Fitting a minibinder to the helices of a nucleoside 2-deoxyribosyltransferase

How does a small protein hold on to a surface that is partly greasy and partly charged? The site on this nucleoside 2-deoxyribosyltransferase from Micromonospora is mostly helical, with leucines, valines and alanines lying among arginines, glutamate and glutamine. Covering nonpolar groups releases water, but covering a polar group can be costly unless it finds a new partner.

The target sequence is: MTTRLTITLCGSLTRAGRDLTRVHRALALAGHLVHAPTPPLPGEPTPTPEQYANLVLRHHAAIRRSDLVIAICPDGEPGDATRSEMAYAQLVGRHTRWAYDIDALLVDIAAGRLDQTEVPA

The starting binder, 67 residues long, is: MKKFIEALKENKVIREELKKPKPDRKKLAKAVKEIEDKMDPNDAQSIAKGLILLGKNLGKILEEAIK

Predicted starting complex, target first:
Amino acid sequence: MTTRLTITLCGSLTRAGRDLTRVHRALALAGHLVHAPTPPLPGEPTPTPEQYANLVLRHHAAIRRSDLVIAICPDGEPGDATRSEMAYAQLVGRHTRWAYDIDALLVDIAAGRLDQTEVPA
Amino acid sequence: MKKFIEALKENKVIREELKKPKPDRKKLAKAVKEIEDKMDPNDAQSIAKGLILLGKNLGKILEEAIK
Repeated sequence: MTTRLTITLCGSLTRAGRDLTRVHRALALAGHLVHAPTPPLPGEPTPTPEQYANLVLRHHAAIRRSDLVIAICPDGEPGDATRSEMAYAQLVGRHTRWAYDIDALLVDIAAGRLDQTEVPA
Repeated sequence: MKKFIEALKENKVIREELKKPKPDRKKLAKAVKEIEDKMDPNDAQSIAKGLILLGKNLGKILEEAIK
């Protein structure tokens, strides 16, 4: 049985961008509705304060709409933004999962094993 | 109208729950949502700053509650 979820991904575009893309695509191919950080294009100017605020608001709104929020942290050292977003997810009562072994997560996605999410302490 | 950060800091329910050894997450979530629902959605920068600060403070609180 495959349950389709609404999922938000958190993670550092600088340090985990490749893995964010890998997980995003795997989740989408498995039929999930996915929100993930939007990587800048090469040479793209730094977002203005208003543009940055739009990204923050969009991301937090996605968290509130999610069944599951997954932090992609292959190096085991999440940034302040990822920690803040995961804490917000826990506050608003969403299921959360920290992914350190990305290959293992990709296997779980392909096998439909995301219905069993970790409950934060 | 107050900024989101100021509304969070001044909220009595949030302040009282944050003093407890184990804050009631559901009470905090309700109080935060009530403030969020009153914000002007066009004041994106103020809301974004407040959400970032809220998450940072919640991380500290959750760490203390787990210890």

All structures and binding effects described here come from computation, and none is measured. The binder meets the target with its third and fourth helices. A script chooses the swaps, and each variant is compared with the working design, the best one so far.

What happens if the binder takes R to L at position 25, A to H at position 29 and I to W at position 66? R25 and A29 both rest on the target's L91, while I66 has no steady partner. Predicted affinity is higher, and this variant becomes the working design. L25 and W66 now lie against the target's Q90, and H29 covers its L91 and V92. Elsewhere, the binder's E36 loses its bonds to the target's R64 and Y88, while the binder's E63 gains a salt bridge to R83. Broader cover around L91 may help, though no single swap can take the credit.

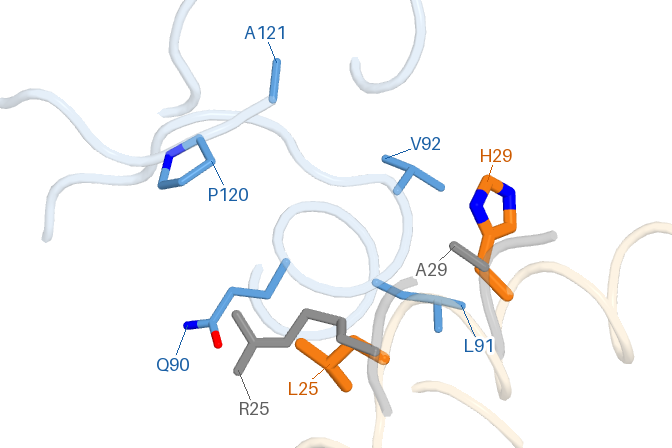
The swaps at binder positions 25 and 29 near the target's Q90, L91 and V92, with old side chains gray, new ones orange and target residues blue. In every panel, a dashed line is a polar contact in that particular model; some don't hold up in repeat predictions, and the text doesn't count them.

What about G to Q at position 55? This binder glycine only grazes the target's R83, S84 and A87. The variant comes out far behind in the prediction, and no reliable bound arrangement emerges. Glycine probably lets the helices approach closely, leaving no room for a glutamine.

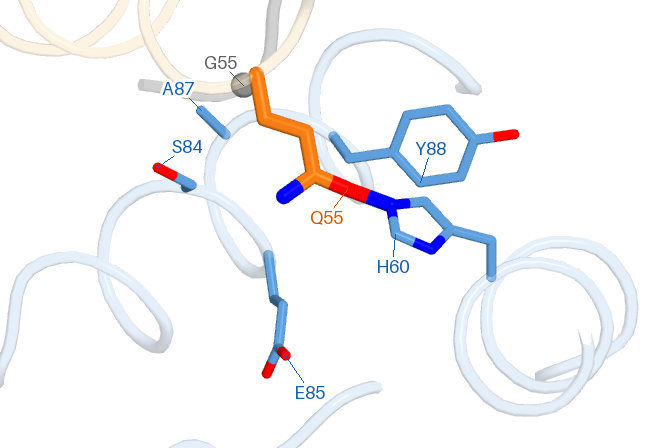
G to Q at binder position 55, with the target's H60, S84, E85, A87 and Y88.

How does Q to H at position 45 fare? The binder's glutamine lies against the target's P49, E50 and A53 and hydrogen bonds to E50. Predicted affinity is lower. Histidine merely brushes P49 and A53, which suggests that a compact ring follows this surface less well than a flexible chain.

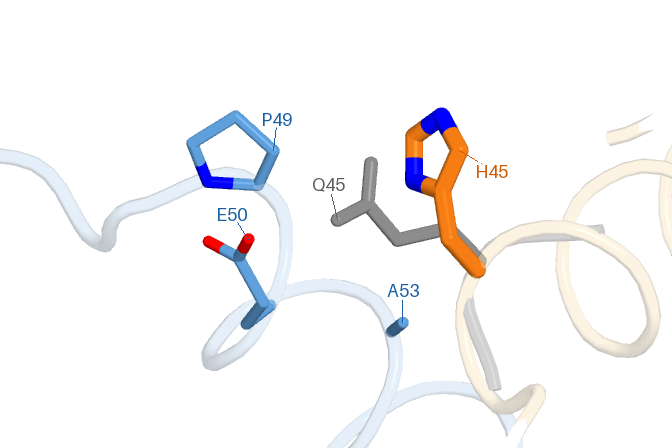
Q to H at binder position 45, beside the target's P49, E50 and A53.

Suppose the binder takes L to V at position 28, H to N at position 29 and L to H at position 62? L28 touches the target's L91, H29 its L91 and V92, and L62 its A87 and Q90. This combination comes out behind in the prediction. V28 and N29 keep the old partners, and N29 adds a hydrogen bond to the target's R64. However, H62 finds no steady contact, and the binder's E63 loses its salt bridge. Lost packing at 62 is a plausible cause, though the swaps are not separated.

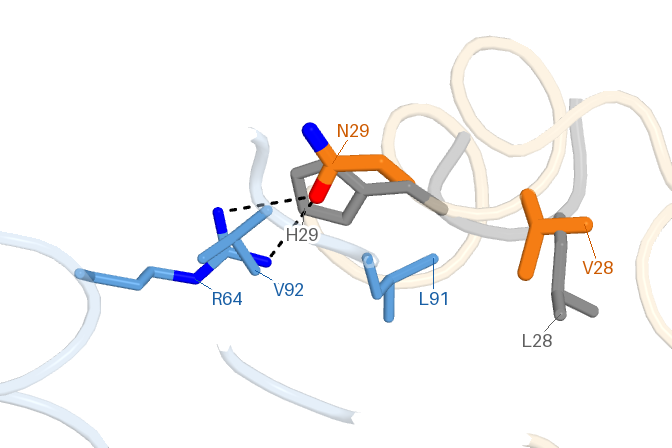
H to N at binder position 29 and L to V at position 28, with the target's R64, L91 and V92.

What follows from A to S at position 48, K to D at position 56 and L to Y at position 62? The binder's A48 nestles among the target's A53, V56 and L57, its K56 skims D80 and S84, and its L62 meets A87 and Q90. Predicted affinity is much lower, and the binder cannot be placed with confidence. Any of the swaps could be responsible: serine brings a hydroxyl into a nonpolar patch, aspartate puts negative charge near the target's D80, and tyrosine adds bulk.

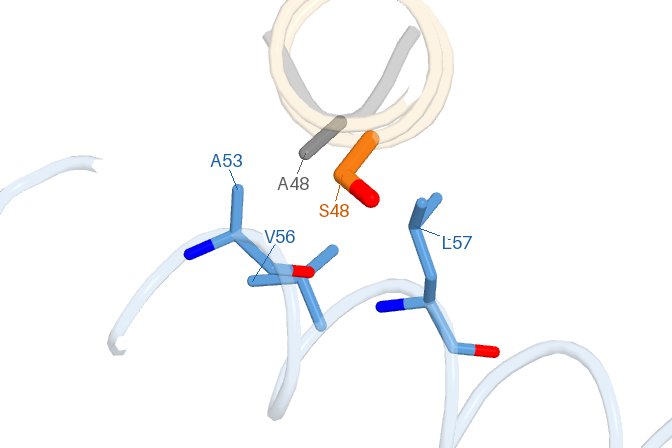
A to S at binder position 48, with the variant laid onto the earlier design's pose beside the target's A53, V56 and L57.

And E to F at position 63? The binder's glutamate forms a salt bridge with the target's R83. The variant comes out ahead in the prediction and becomes the working design. Phenylalanine packs against the target's R83, M86, A87 and W98, and the binder's L54 gains contact with L91. An exposed salt bridge competes with water, so a ring that covers nonpolar surface, perhaps including the arginine's carbon chain, probably earns more.

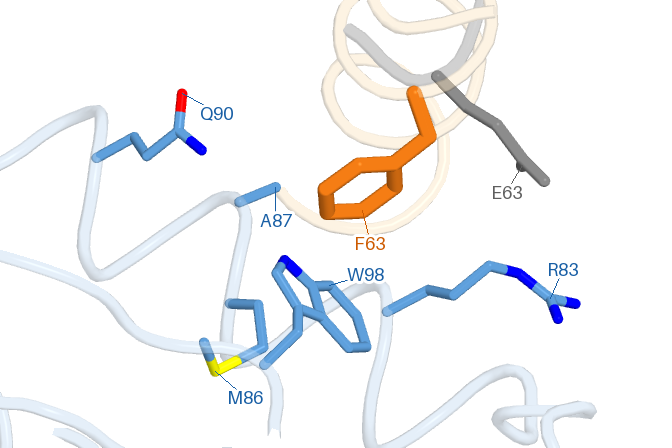
E to F at binder position 63, among the target's R83, M86, A87, Q90 and W98.

Does I to L at position 52 make a difference? The binder's isoleucine sits against the target's V56. Predicted affinity is essentially unchanged, so the working design keeps I52. Leucine touches the same valine, and either branching pattern seems to serve.

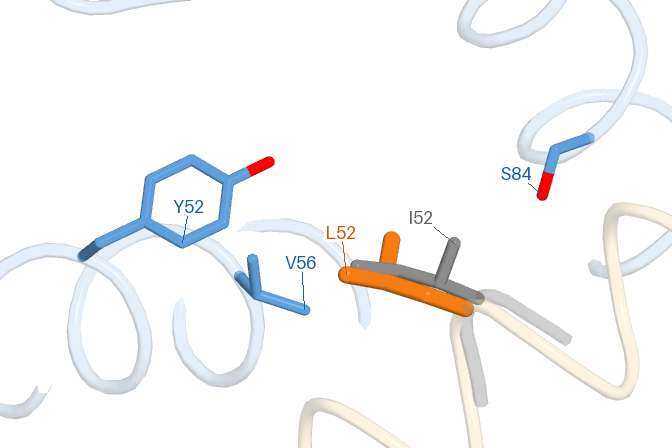
I to L at binder position 52, with the target's Y52, V56 and S84.

What of A to V at position 44, Q to R at position 45 and L to F at position 62? The binder's A44 lightly touches the target's E50, A53, N54 and L57. Its Q45 lies on P49, E50 and A53, and its L62 on A87 and Q90. Together these swaps come out behind in the prediction. V44 packs more fully on the target's E50, A53 and L57, but R45 lacks the hydrogen bond and the A53 contact, and F62 keeps only A87. The binder's L58 also leaves A87. The losses may outweigh what valine adds.

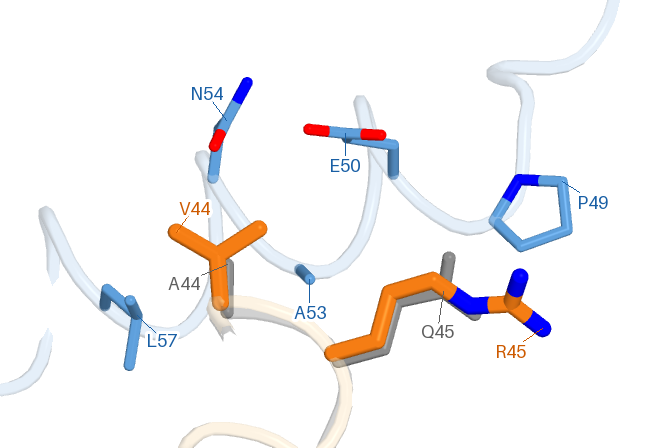
Q to R at binder position 45 and A to V at position 44, with the target's P49, E50, A53, N54 and L57.

How does the binder respond to L to D at position 62 alone? The leucine rests on the target's A87 and Q90. Predicted affinity is far lower. Aspartate makes no steady contact, and the neighbouring F63 loses the target's R83, M86 and W98. Leucine apparently both covers the alanine and helps seat the ring beside it.

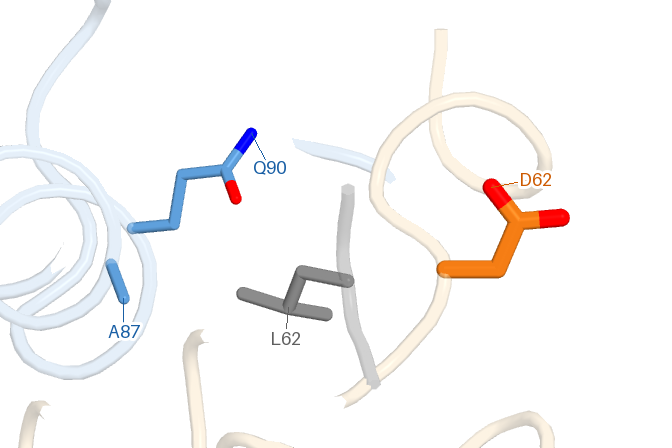
L to D at binder position 62, opposite the target's A87 and Q90.

What does Q to K at position 45 do? The binder's glutamine still lies along the target's P49, E50 and A53, hydrogen bonded to E50. The variant comes out about level in the prediction, and Q45 stays. Lysine keeps the packing without the hydrogen bond, so that bond looks dispensable when a flexible chain still covers the patch.

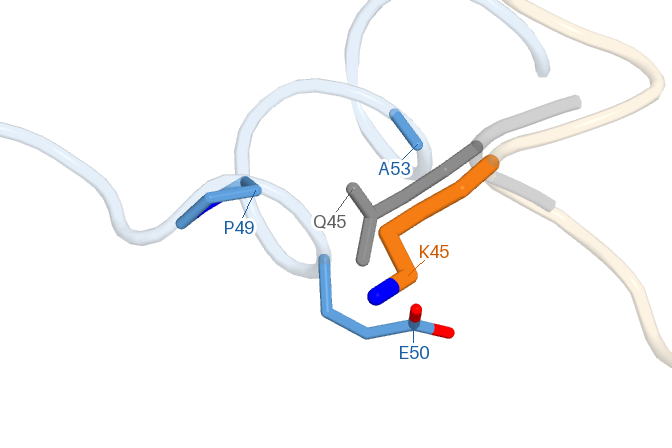
Q to K at binder position 45, beside the target's P49, E50 and A53.

Where do L to K at position 28, I to V at position 47 and L to T at position 54 lead? The binder's L28 and L54 both touch the target's L91, and its I47 touches L57. Predicted affinity is much lower, with no dependable model of the complex. Each swap shrinks a nonpolar contact or makes it more polar. Disturbing the cover over L91 is a likely problem, but the blame cannot be divided.

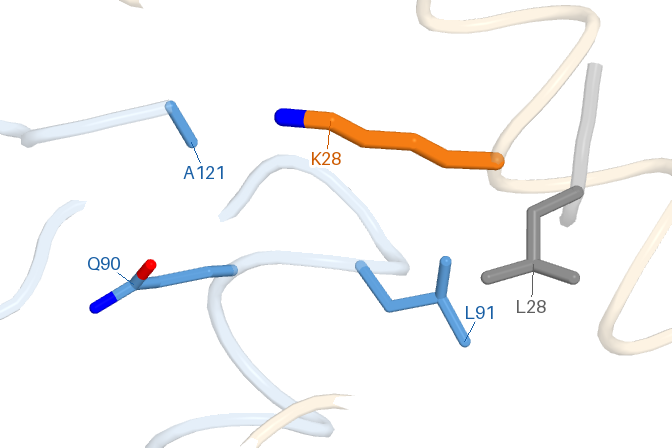
L to K at binder position 28, near the target's Q90, L91 and A121.

What about L to R at position 62, where the binder's leucine meets the target's A87 and Q90? This variant comes out far behind in the prediction. Arginine hydrogen bonds to Q90 but gives up the leucine's packing, and the binder's F63 loses the target's M86 while picking up P78. With both charges faring badly, and ring-bearing replacements trailing in mixed variants, the position seems to need leucine's shape and nonpolar character.

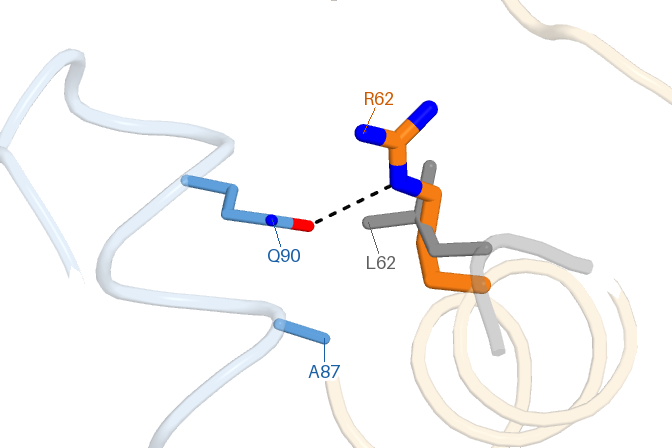
L to R at binder position 62, opposite the target's A87 and Q90.

What comes of I to Y at position 47? The binder's isoleucine leans on the target's L57. Predicted affinity is higher, and tyrosine joins the working design. It touches the same leucine, while the distant W66 of the binder gains the target's P78 and R83, and Q45 lets go of A53. The ring may subtly reseat the helix, but the local contacts do not explain the gain.

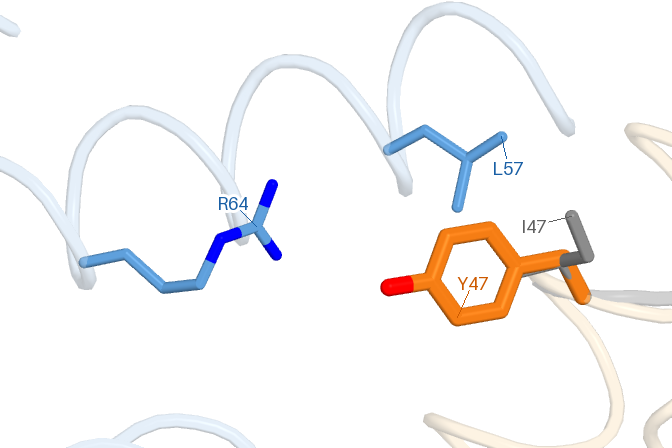
I to Y at binder position 47, with the target's L57 and R64.

How about G to L at position 59? This binder glycine makes only glancing contact with the target's R83 and A87. The prediction puts the variant far behind and yields no trustworthy binding geometry. Position 59 lies about one helical turn from G55, and here too a side chain probably props the helices apart.

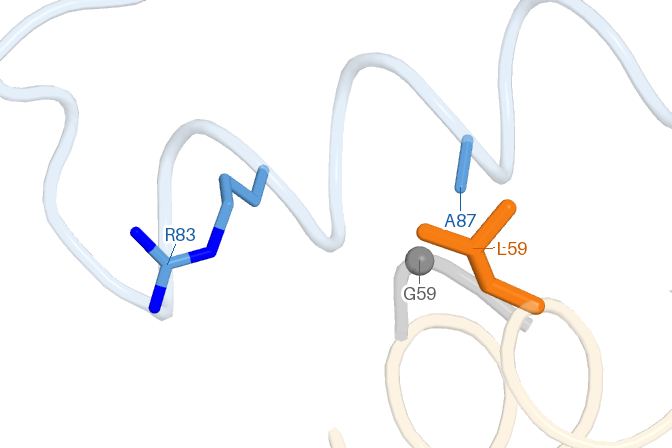
G to L at binder position 59, facing the target's R83 and A87.

What if the binder takes H to A at position 29, Y to I at position 47 and W to I at position 66, all starting residues? H29 covers the target's L91 and V92, Y47 touches its L57, and W66 lies on its P78, R83 and W98. Predicted affinity is lower. A29 keeps only L91, I47 still meets L57, and I66 just skims the target's A121. The smaller side chains at 29 and 66 cover less, but losing the tyrosine could by itself account for the drop.

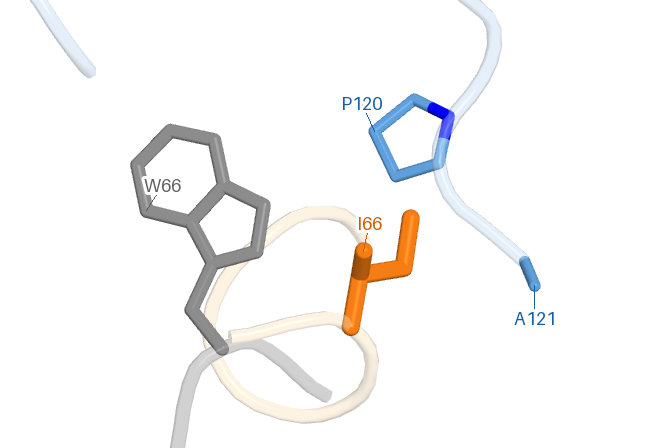
W to I at binder position 66, with the old binder laid onto the new pose near the target's P120 and A121.

What results from L to F at position 25, L to Y at position 58 and F to A at position 63? The binder's L25 touches the target's Q90, its L58 touches A87 and L91, and its F63 spans R83, M86, A87, Q90 and W98. The variant comes out far behind in the prediction, without a convincing docked position. Removing the ring at 63 probably hurts, given its earlier benefit, and the bulkier residues at 25 and 58 may add crowding.

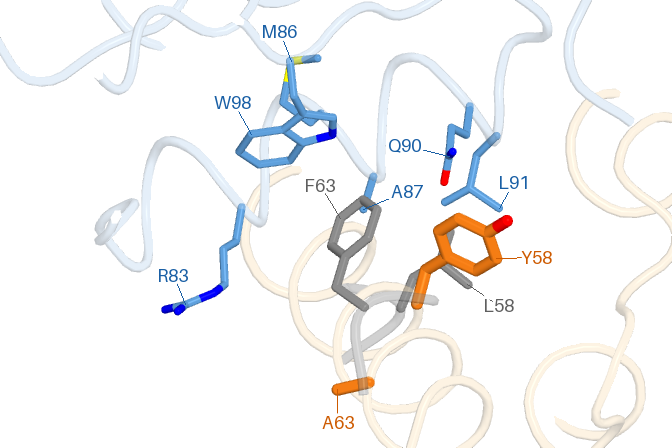
F to A at binder position 63 and L to Y at position 58, with the target's R83, M86, A87, Q90, L91 and W98.

The best design overall carries L25, H29, Y47, F63 and W66 in place of the starting residues. It comes out far ahead of the start in the prediction, with a confidently modelled interface.

Its sequence is: MKKFIEALKENKVIREELKKPKPDLKKLHKAVKEIEDKMDPNDAQSYAKGLILLGKNLGKILFEAWK

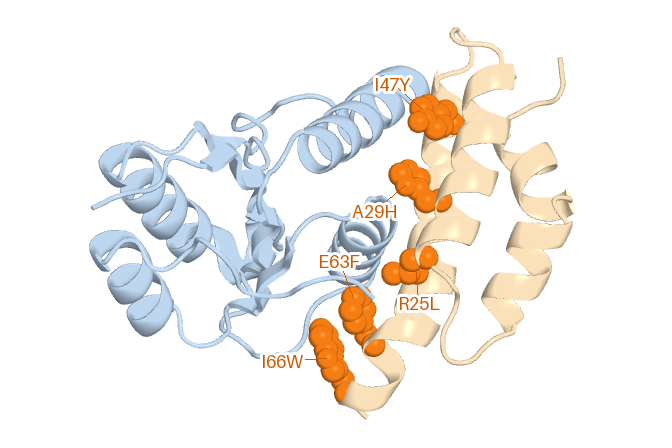
The whole final complex, with the target pale blue, the binder pale orange and the side chains that differ from the start as orange spheres.

So what does this target want? The predictions favor a long binder helix with a largely nonpolar face. At one end, a flexible Q or K at binder position 45 lies by the target's P49 and E50, while A48, Y47 and I or L at 52 cover its A53, V56 and L57, and L51 meets its H60. Further along, the binder's L28, H29, L54 and L58 surround the target's L91, and L25 meets its Q90, though these were changed only in groups. The clearest preferences are tyrosine at 47, leucine at 62 against the target's A87 and Q90, and phenylalanine at 63 against its R83, M86 and W98, with the binder's W66 alongside.

The predictions also favor keeping glycine at binder positions 55 and 59, where the helices seem to pass closely. They argue against bulk at those glycines, histidine at 45, either charge at 62, and giving up the packing at 62 or 63 for a hydrogen bond or salt bridge.